Student: Our target is a bacterial MoaD/ThiS family protein, and the binder is a nanobody. Residues are numbered straight along each chain, not by an antibody scheme.
Target sequence: MNDTVDQTVEVKVELFGRARIAADRREVTVVVPNRAGARDVAAALLESCPELEGLAVLEDGSGLLESYTLNLNGTTFIGESPVPIEPGDTLLLFSSQAGG
Starting nanobody: QVQLQESGGGLVQAGGSLRLSCAASGSISIDDFVGWYRQAPGKEREFVAAISGSDITIYADSVKGRFTISRDNAKNTVYLQMNSLKPEDTAVYYCAVDLSSSKIALYWGQGTQVTVSS
How does this starting design sit?

Tutor: Every pose and every outcome here is computed, not measured, so read each binding effect as a prediction. In the model, the nanobody covers a greasy strand surface on the target (F77, L92, F94) and the neighbouring loop and helix residues F16, G17, R18 and R20. From CDR1, F33 rests against F16 and F94. From CDR2, I58 sits among N71, F77, L92 and F94, I56 touches L92, S52 touches F16, and S54 hydrogen-bonds E14. In CDR3, D98 contacts F16, forms a salt bridge with R20, and hydrogen-bonds the backbone of G17 through its side chain. The backbones of L99 and S100 hydrogen-bond R20, while A105 lies against G17 and R18. Framework residues Y37, R45 and W108 meet A98, and F47 meets F77 and F94.

Student: What does F33L/S54L do, with one substitution in CDR1 and one in CDR2?

Tutor: It is predicted to destabilize the complex by a large margin. The parent's F33 touches F16 and F94, and S54 hydrogen-bonds E14. The model finds no reliable placement for the variant, so its new contacts can't be read. Leucine lacks phenylalanine's aromatic ring and serine's polar group, which may both matter, but the two effects aren't separated. The parent sequence stays.

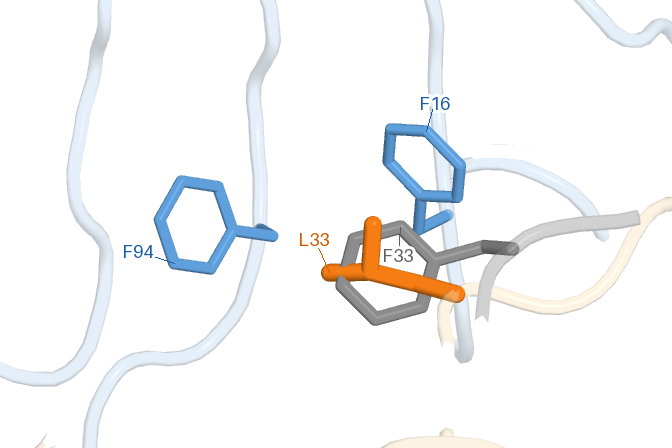
F33L beside target residues F16 and F94, with the old side chain gray, the new one orange and the target blue. In every panel, a dashed line is a polar contact in that particular model; a bond that most other predictions lack is treated as absent in the text.

Student: And F33M/S52G/I58F?

Tutor: Predicted binding is again greatly reduced, and again no trustworthy pose emerges. F33 loses its ring, S52 loses the side chain that touches F16, and I58, which sits among N71, F77, L92 and F94, becomes larger and aromatic. Any of these could contribute. The starting design remains the parent.

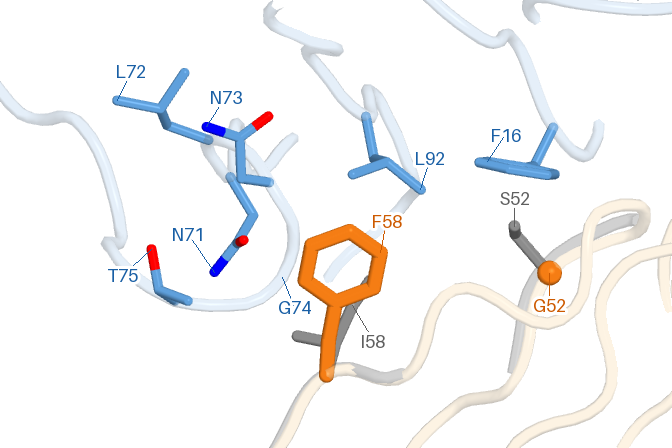
I58F and S52G, laid onto the earlier design's pose, near F16, N71 and L92.

Student: Now CDR3: L99P/S100I/S102G?

Tutor: Predicted affinity is essentially unchanged. P99 and I100 keep the backbone hydrogen bonds to R20 that L99 and S100 make, and I100 also lies against R26. Position 102 has only faint contact with the target before and after. With the backbone bonds retained, a neutral result is plausible. The parent sequence is kept.

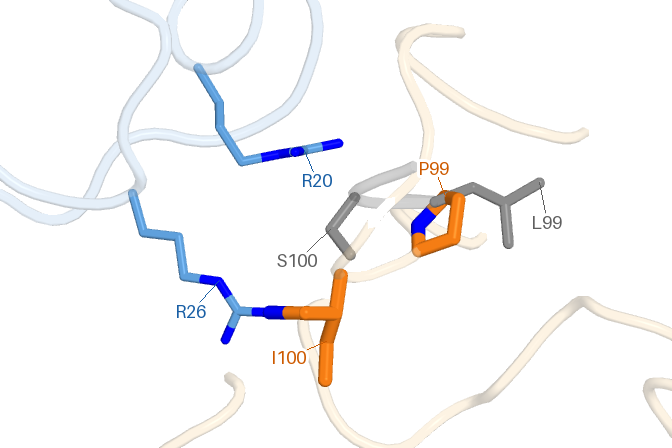
S100I and L99P beside target residues R20 and R26.

Student: What about Y59G/A105I?

Tutor: No real change is predicted. Y59 only brushes G74 and F77, so glycine gives up little there. I105 keeps A105's contacts with G17 and R18 and adds I21, while the unchanged S100 also settles against R20 and I21. The extra contact brings no predicted gain, and the parent stays.

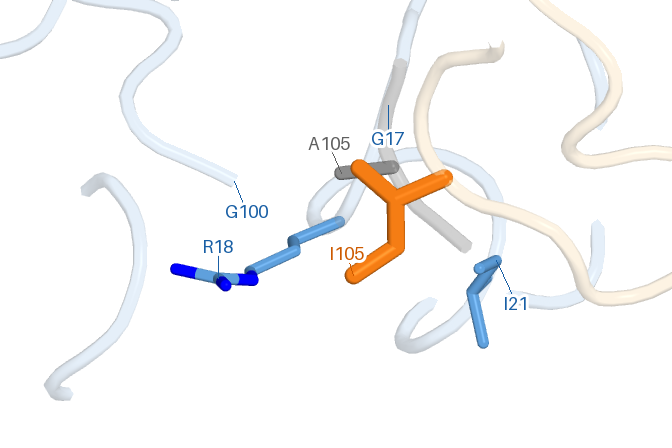
A105I beside target residues G17, R18 and I21.

Student: How does D32I/I56S/D98W fare?

Tutor: It shows a large predicted loss, without a dependable pose. In the parent, D32 grazes R26, I56 touches L92, and D98 has its F16 contact, G17 hydrogen bond and R20 salt bridge. Tryptophan is bulky and can't replace aspartate's charge, a likely but unproven contributor, since I56 also loses its greasy side chain. The parent is unchanged.

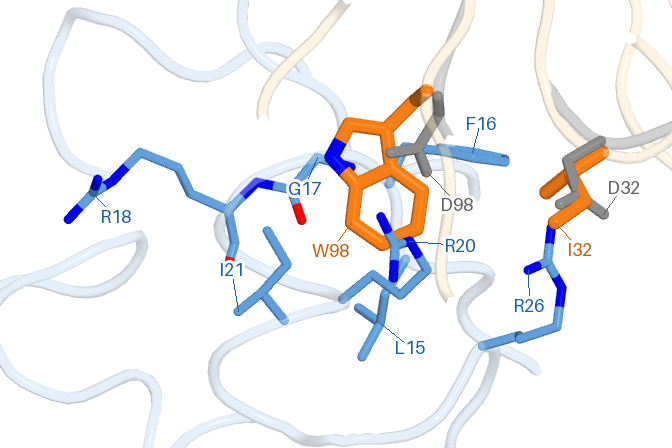
D98W and D32I, laid onto the earlier design's pose, near F16, G17, R20 and R26.

Student: And S52P/D98K?

Tutor: Predicted binding is far weaker, and the model can't settle on a pose. S52 touches F16 in the parent, and D98 pairs with R20. Lysine would bring positive charge towards that arginine, so repulsion is a reasonable inference, though S52P may share the blame. We keep the parent.

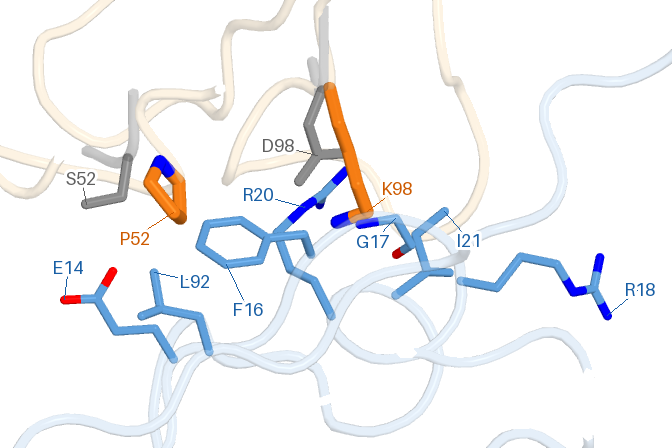
D98K and S52P, laid onto the earlier design's pose, near F16, G17 and R20.

Student: Suppose CDR3 is trimmed with S100A/A105G?

Tutor: Predicted affinity holds steady. A100 loses the backbone hydrogen bond to R20 and only grazes R20 and I21, while G105 loses A105's contacts with G17 and R18. The contacts alone would suggest a loss, so they don't explain this neutral result. The parent stays in place.

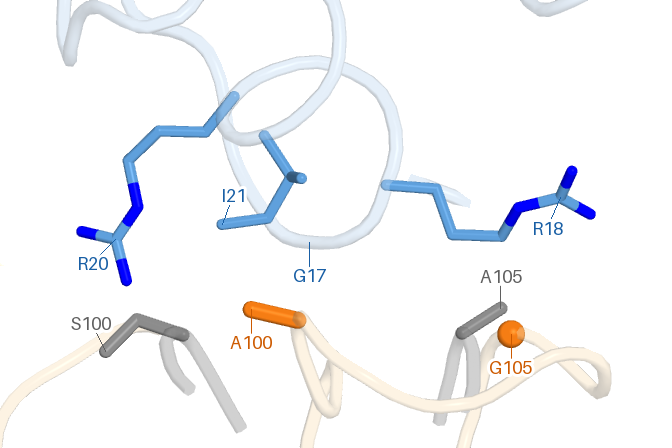
S100A and A105G, with the old binder laid onto the new pose, near G17, R18 and R20.

Student: What happens with I56G/I58F/S100Y?

Tutor: The complex is predicted to be strongly destabilized, with no pose worth reading. I56 and I58 supply greasy contacts to the strand surface, including L92. Glycine removes one side chain and phenylalanine enlarges the other, so a poorer fit is likely, but S100Y is also present. The parent doesn't change.

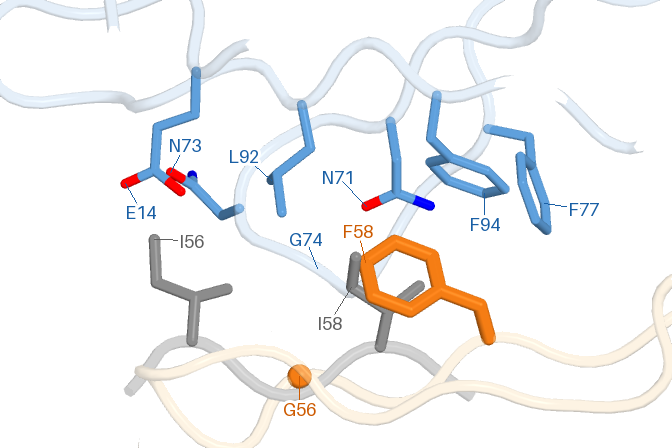
I58F and I56G near target residues N71, F77, L92 and F94.

Student: And S54K/D98V/S100Y?

Tutor: Predicted binding is about the same. V98 keeps contact with G17 but loses the link to R20. Meanwhile K54 forms a salt bridge with E27 and lies against E14, though near the like-charged K12, and Y100 rests on R20 and I21. These new contacts may offset the loss of D98, so the aspartate isn't strictly essential in every context. The parent remains the starting design.

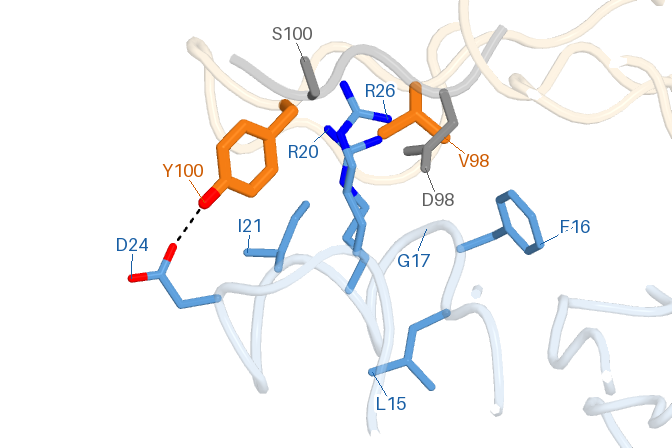
S100Y and D98V near target residues G17, R20 and I21.

Student: How about S52T/L106F, one substitution in CDR2 and one in CDR3?

Tutor: This brings a large predicted gain, so it becomes the new parent sequence. L106 has no steady target contact, whereas F106 lies against F16, G17 and G100. T52 touches F16 and L92 only lightly. Elsewhere, D98 gains a salt bridge and a backbone hydrogen bond to R26, while F33 loses F94. The added aromatic surface at 106 is a plausible reason, but the pair isn't separated.

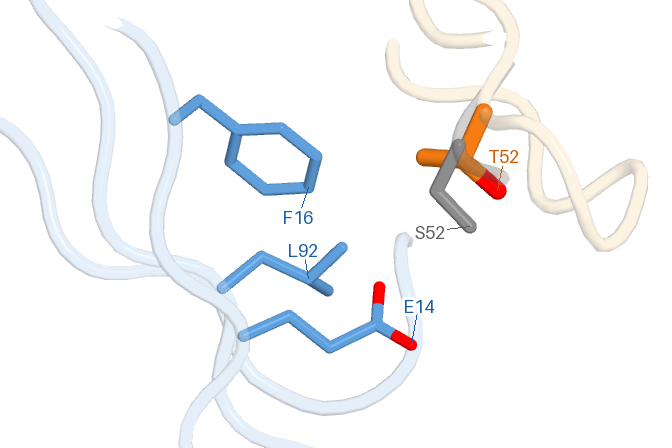
S52T beside target residues E14, F16 and L92.

Student: From that parent, what does T52S/T57S/I104L do?

Tutor: Predicted affinity drops sharply. S52 no longer reaches F16, S57 grazes G74 just as T57 does, and L104 loses I104's backbone hydrogen bond to R20. At the framework edge, E44 loses its hydrogen bond to Q97, and F47 loses its contact and backbone pairing with S96. D32 gains a salt bridge with R20, and F33 regains F94, but the losses appear to outweigh them. S52T/L106F stays the parent.

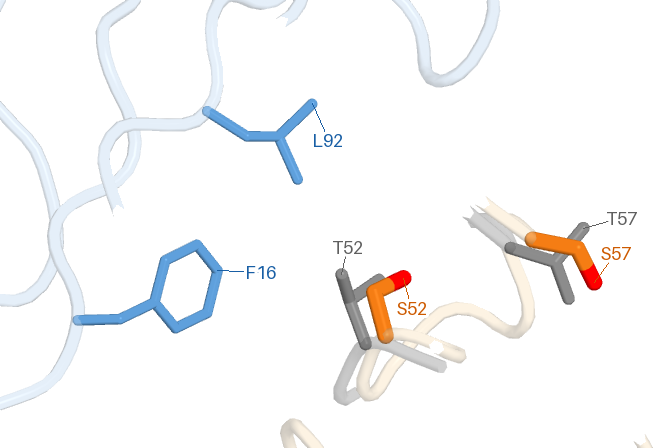
T52S and T57S near target residues F16 and L92.

Student: And D31I/S100A/I104V?

Tutor: Predicted binding is plainly improved, and this design is carried forward. Position 31 has no steady target contact either way. A100 and V104 keep their backbone hydrogen bonds to R20, and A100 swaps S100's hydrogen bond to R26 for contact with its side chain. D98 loses its R26 bonds, while D32 now touches F16, F33 touches F94, and Y37 touches S96. Those greasy contacts may help, but credit can't be assigned to one substitution.

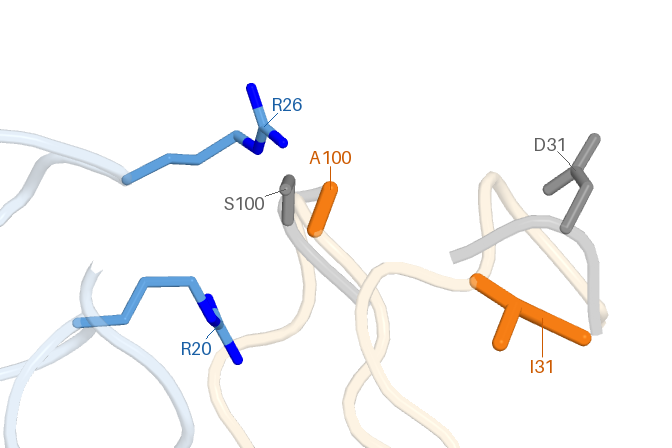
S100A and D31I near target residues R20 and R26.

Student: With that as parent, what about A100Q/A105N?

Tutor: It is predicted to be neutral. Q100 keeps the backbone hydrogen bond to R20 and the contact with R26. N105 drops G17 but stays against R18 and hydrogen-bonds its backbone. One polar contact replacing a small greasy one may roughly balance out. The parent sequence stands.

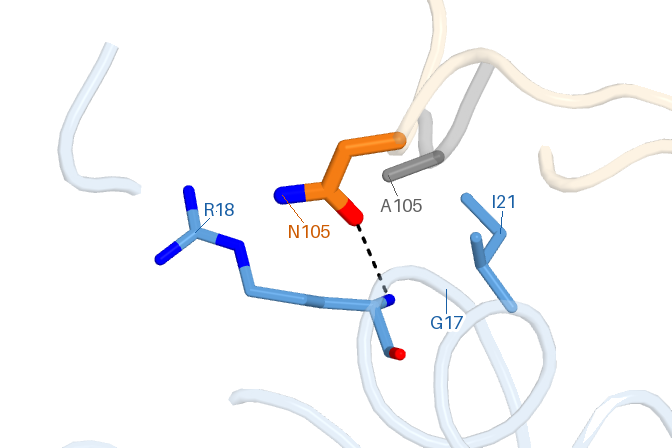
A105N beside target residues G17, R18 and I21.

Student: T57A/S101K/S102Y?

Tutor: A large loss is predicted. A57 still grazes G74 and K101 still grazes R20, but Y102 loses S102's backbone hydrogen bond to R20. L99's backbone bond and D98's salt bridge to R20 vanish too, and D32 leaves F16. A100 gains contact with G17 and R20, and I58 with L92, without rescuing the design. Lysine's positive charge near R20 may contribute. The parent is retained.

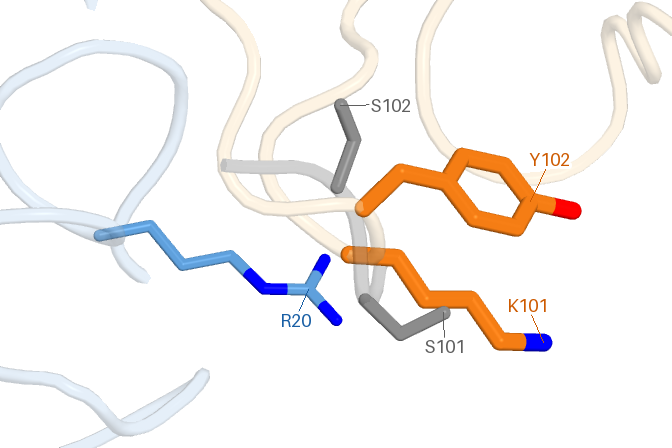
S102Y and S101K near target residue R20.

Student: What does D32F/A105G do?

Tutor: It is predicted to stabilize the complex clearly, and it becomes the parent. D32 touches F16 and forms a salt bridge with R26; F32 gives up that charge pairing but lies across F16, R20 and R26. G105 keeps only faint contact with G17, R18 and I21, and the backbones of A100 and S102 lose their hydrogen bonds to R20. Broader aromatic contact from F32 is a plausible benefit, though A105G comes with it.

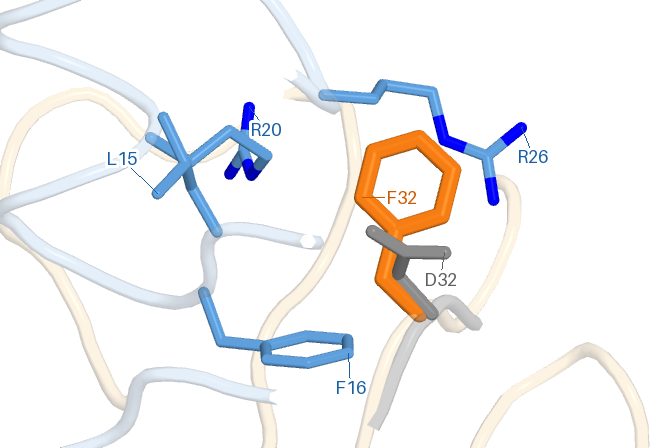
D32F beside target residues F16, R20 and R26.

Student: On this parent, I58P/D98G?

Tutor: Predicted binding is greatly reduced. P58 keeps F94 and gains G74 and L92, but loses N71 and F77. G98 has no side chain to hold F16, G17 or R20, which probably hurts. R45 also loses A98, and F47 its backbone pairing with S96. New contacts from T52, S54 and I56 don't compensate. The parent is kept.

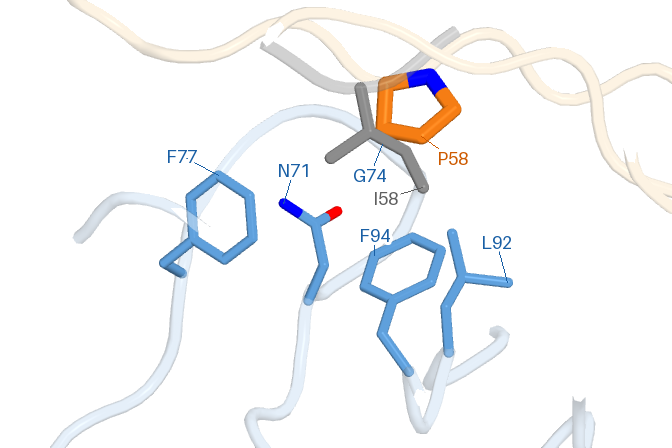
I58P beside target residues N71, G74, F77, L92 and F94.

Student: And I58W/A100W?

Tutor: This too is predicted to destabilize the complex strongly. W58 keeps N71, F77 and F94 and adds G74 and L92, while W100 gains a backbone hydrogen bond to R20. The contacts therefore don't explain the loss; tryptophan's bulk at one or both positions is a possible cause. The D32F/A105G design remains the parent.

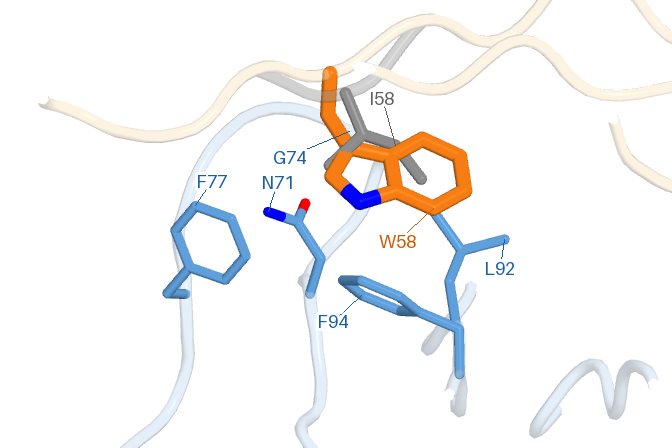
I58W beside target residues N71, G74, F77, L92 and F94.

Student: So which design is best overall, and what does this target want?

Tutor: The best is the D32F/A105G design, which also carries S52T, L106F, D31I, S100A and I104V. Its predicted gain over the starting design is large.
Final nanobody: QVQLQESGGGLVQAGGSLRLSCAASGSISIIFFVGWYRQAPGKEREFVAAITGSDITIYADSVKGRFTISRDNAKNTVYLQMNSLKPEDTAVYYCAVDLASSKVGFYWGQGTQVTVSS

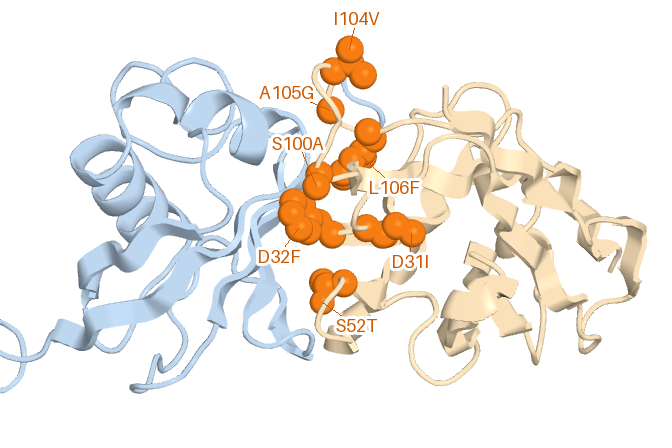
The whole final complex, with the target pale blue, the binder pale orange, and side chains that differ from the start as orange spheres.

Student: What should I take from it for a new binder?

Tutor: The predictions favor aromatic side chains around F16: F33 from the start, with F32 and F106 arriving in improved designs. Against the strand surface, they favor keeping isoleucine at 58, since phenylalanine, proline and tryptophan all appear only in much weaker designs. I56 looks worth keeping too, as serine and glycine fare badly there. At 52, threonine accompanies a gain, while glycine, proline and a return to serine accompany losses.

Near R20, an acid at 98 is the safest choice: tryptophan, lysine and glycine come with large losses, although valine is tolerated alongside S54K/S100Y. Avoid adding positive charge there. Positions 100 and 105 accept several small or medium side chains, but tryptophan at 100 is risky. The framework contacts from Y37, R45, F47 and W108 are never substituted, so keeping them is prudent but untested. Nearly all of this comes from combined substitutions, so treat each position's lesson as a lead to test singly.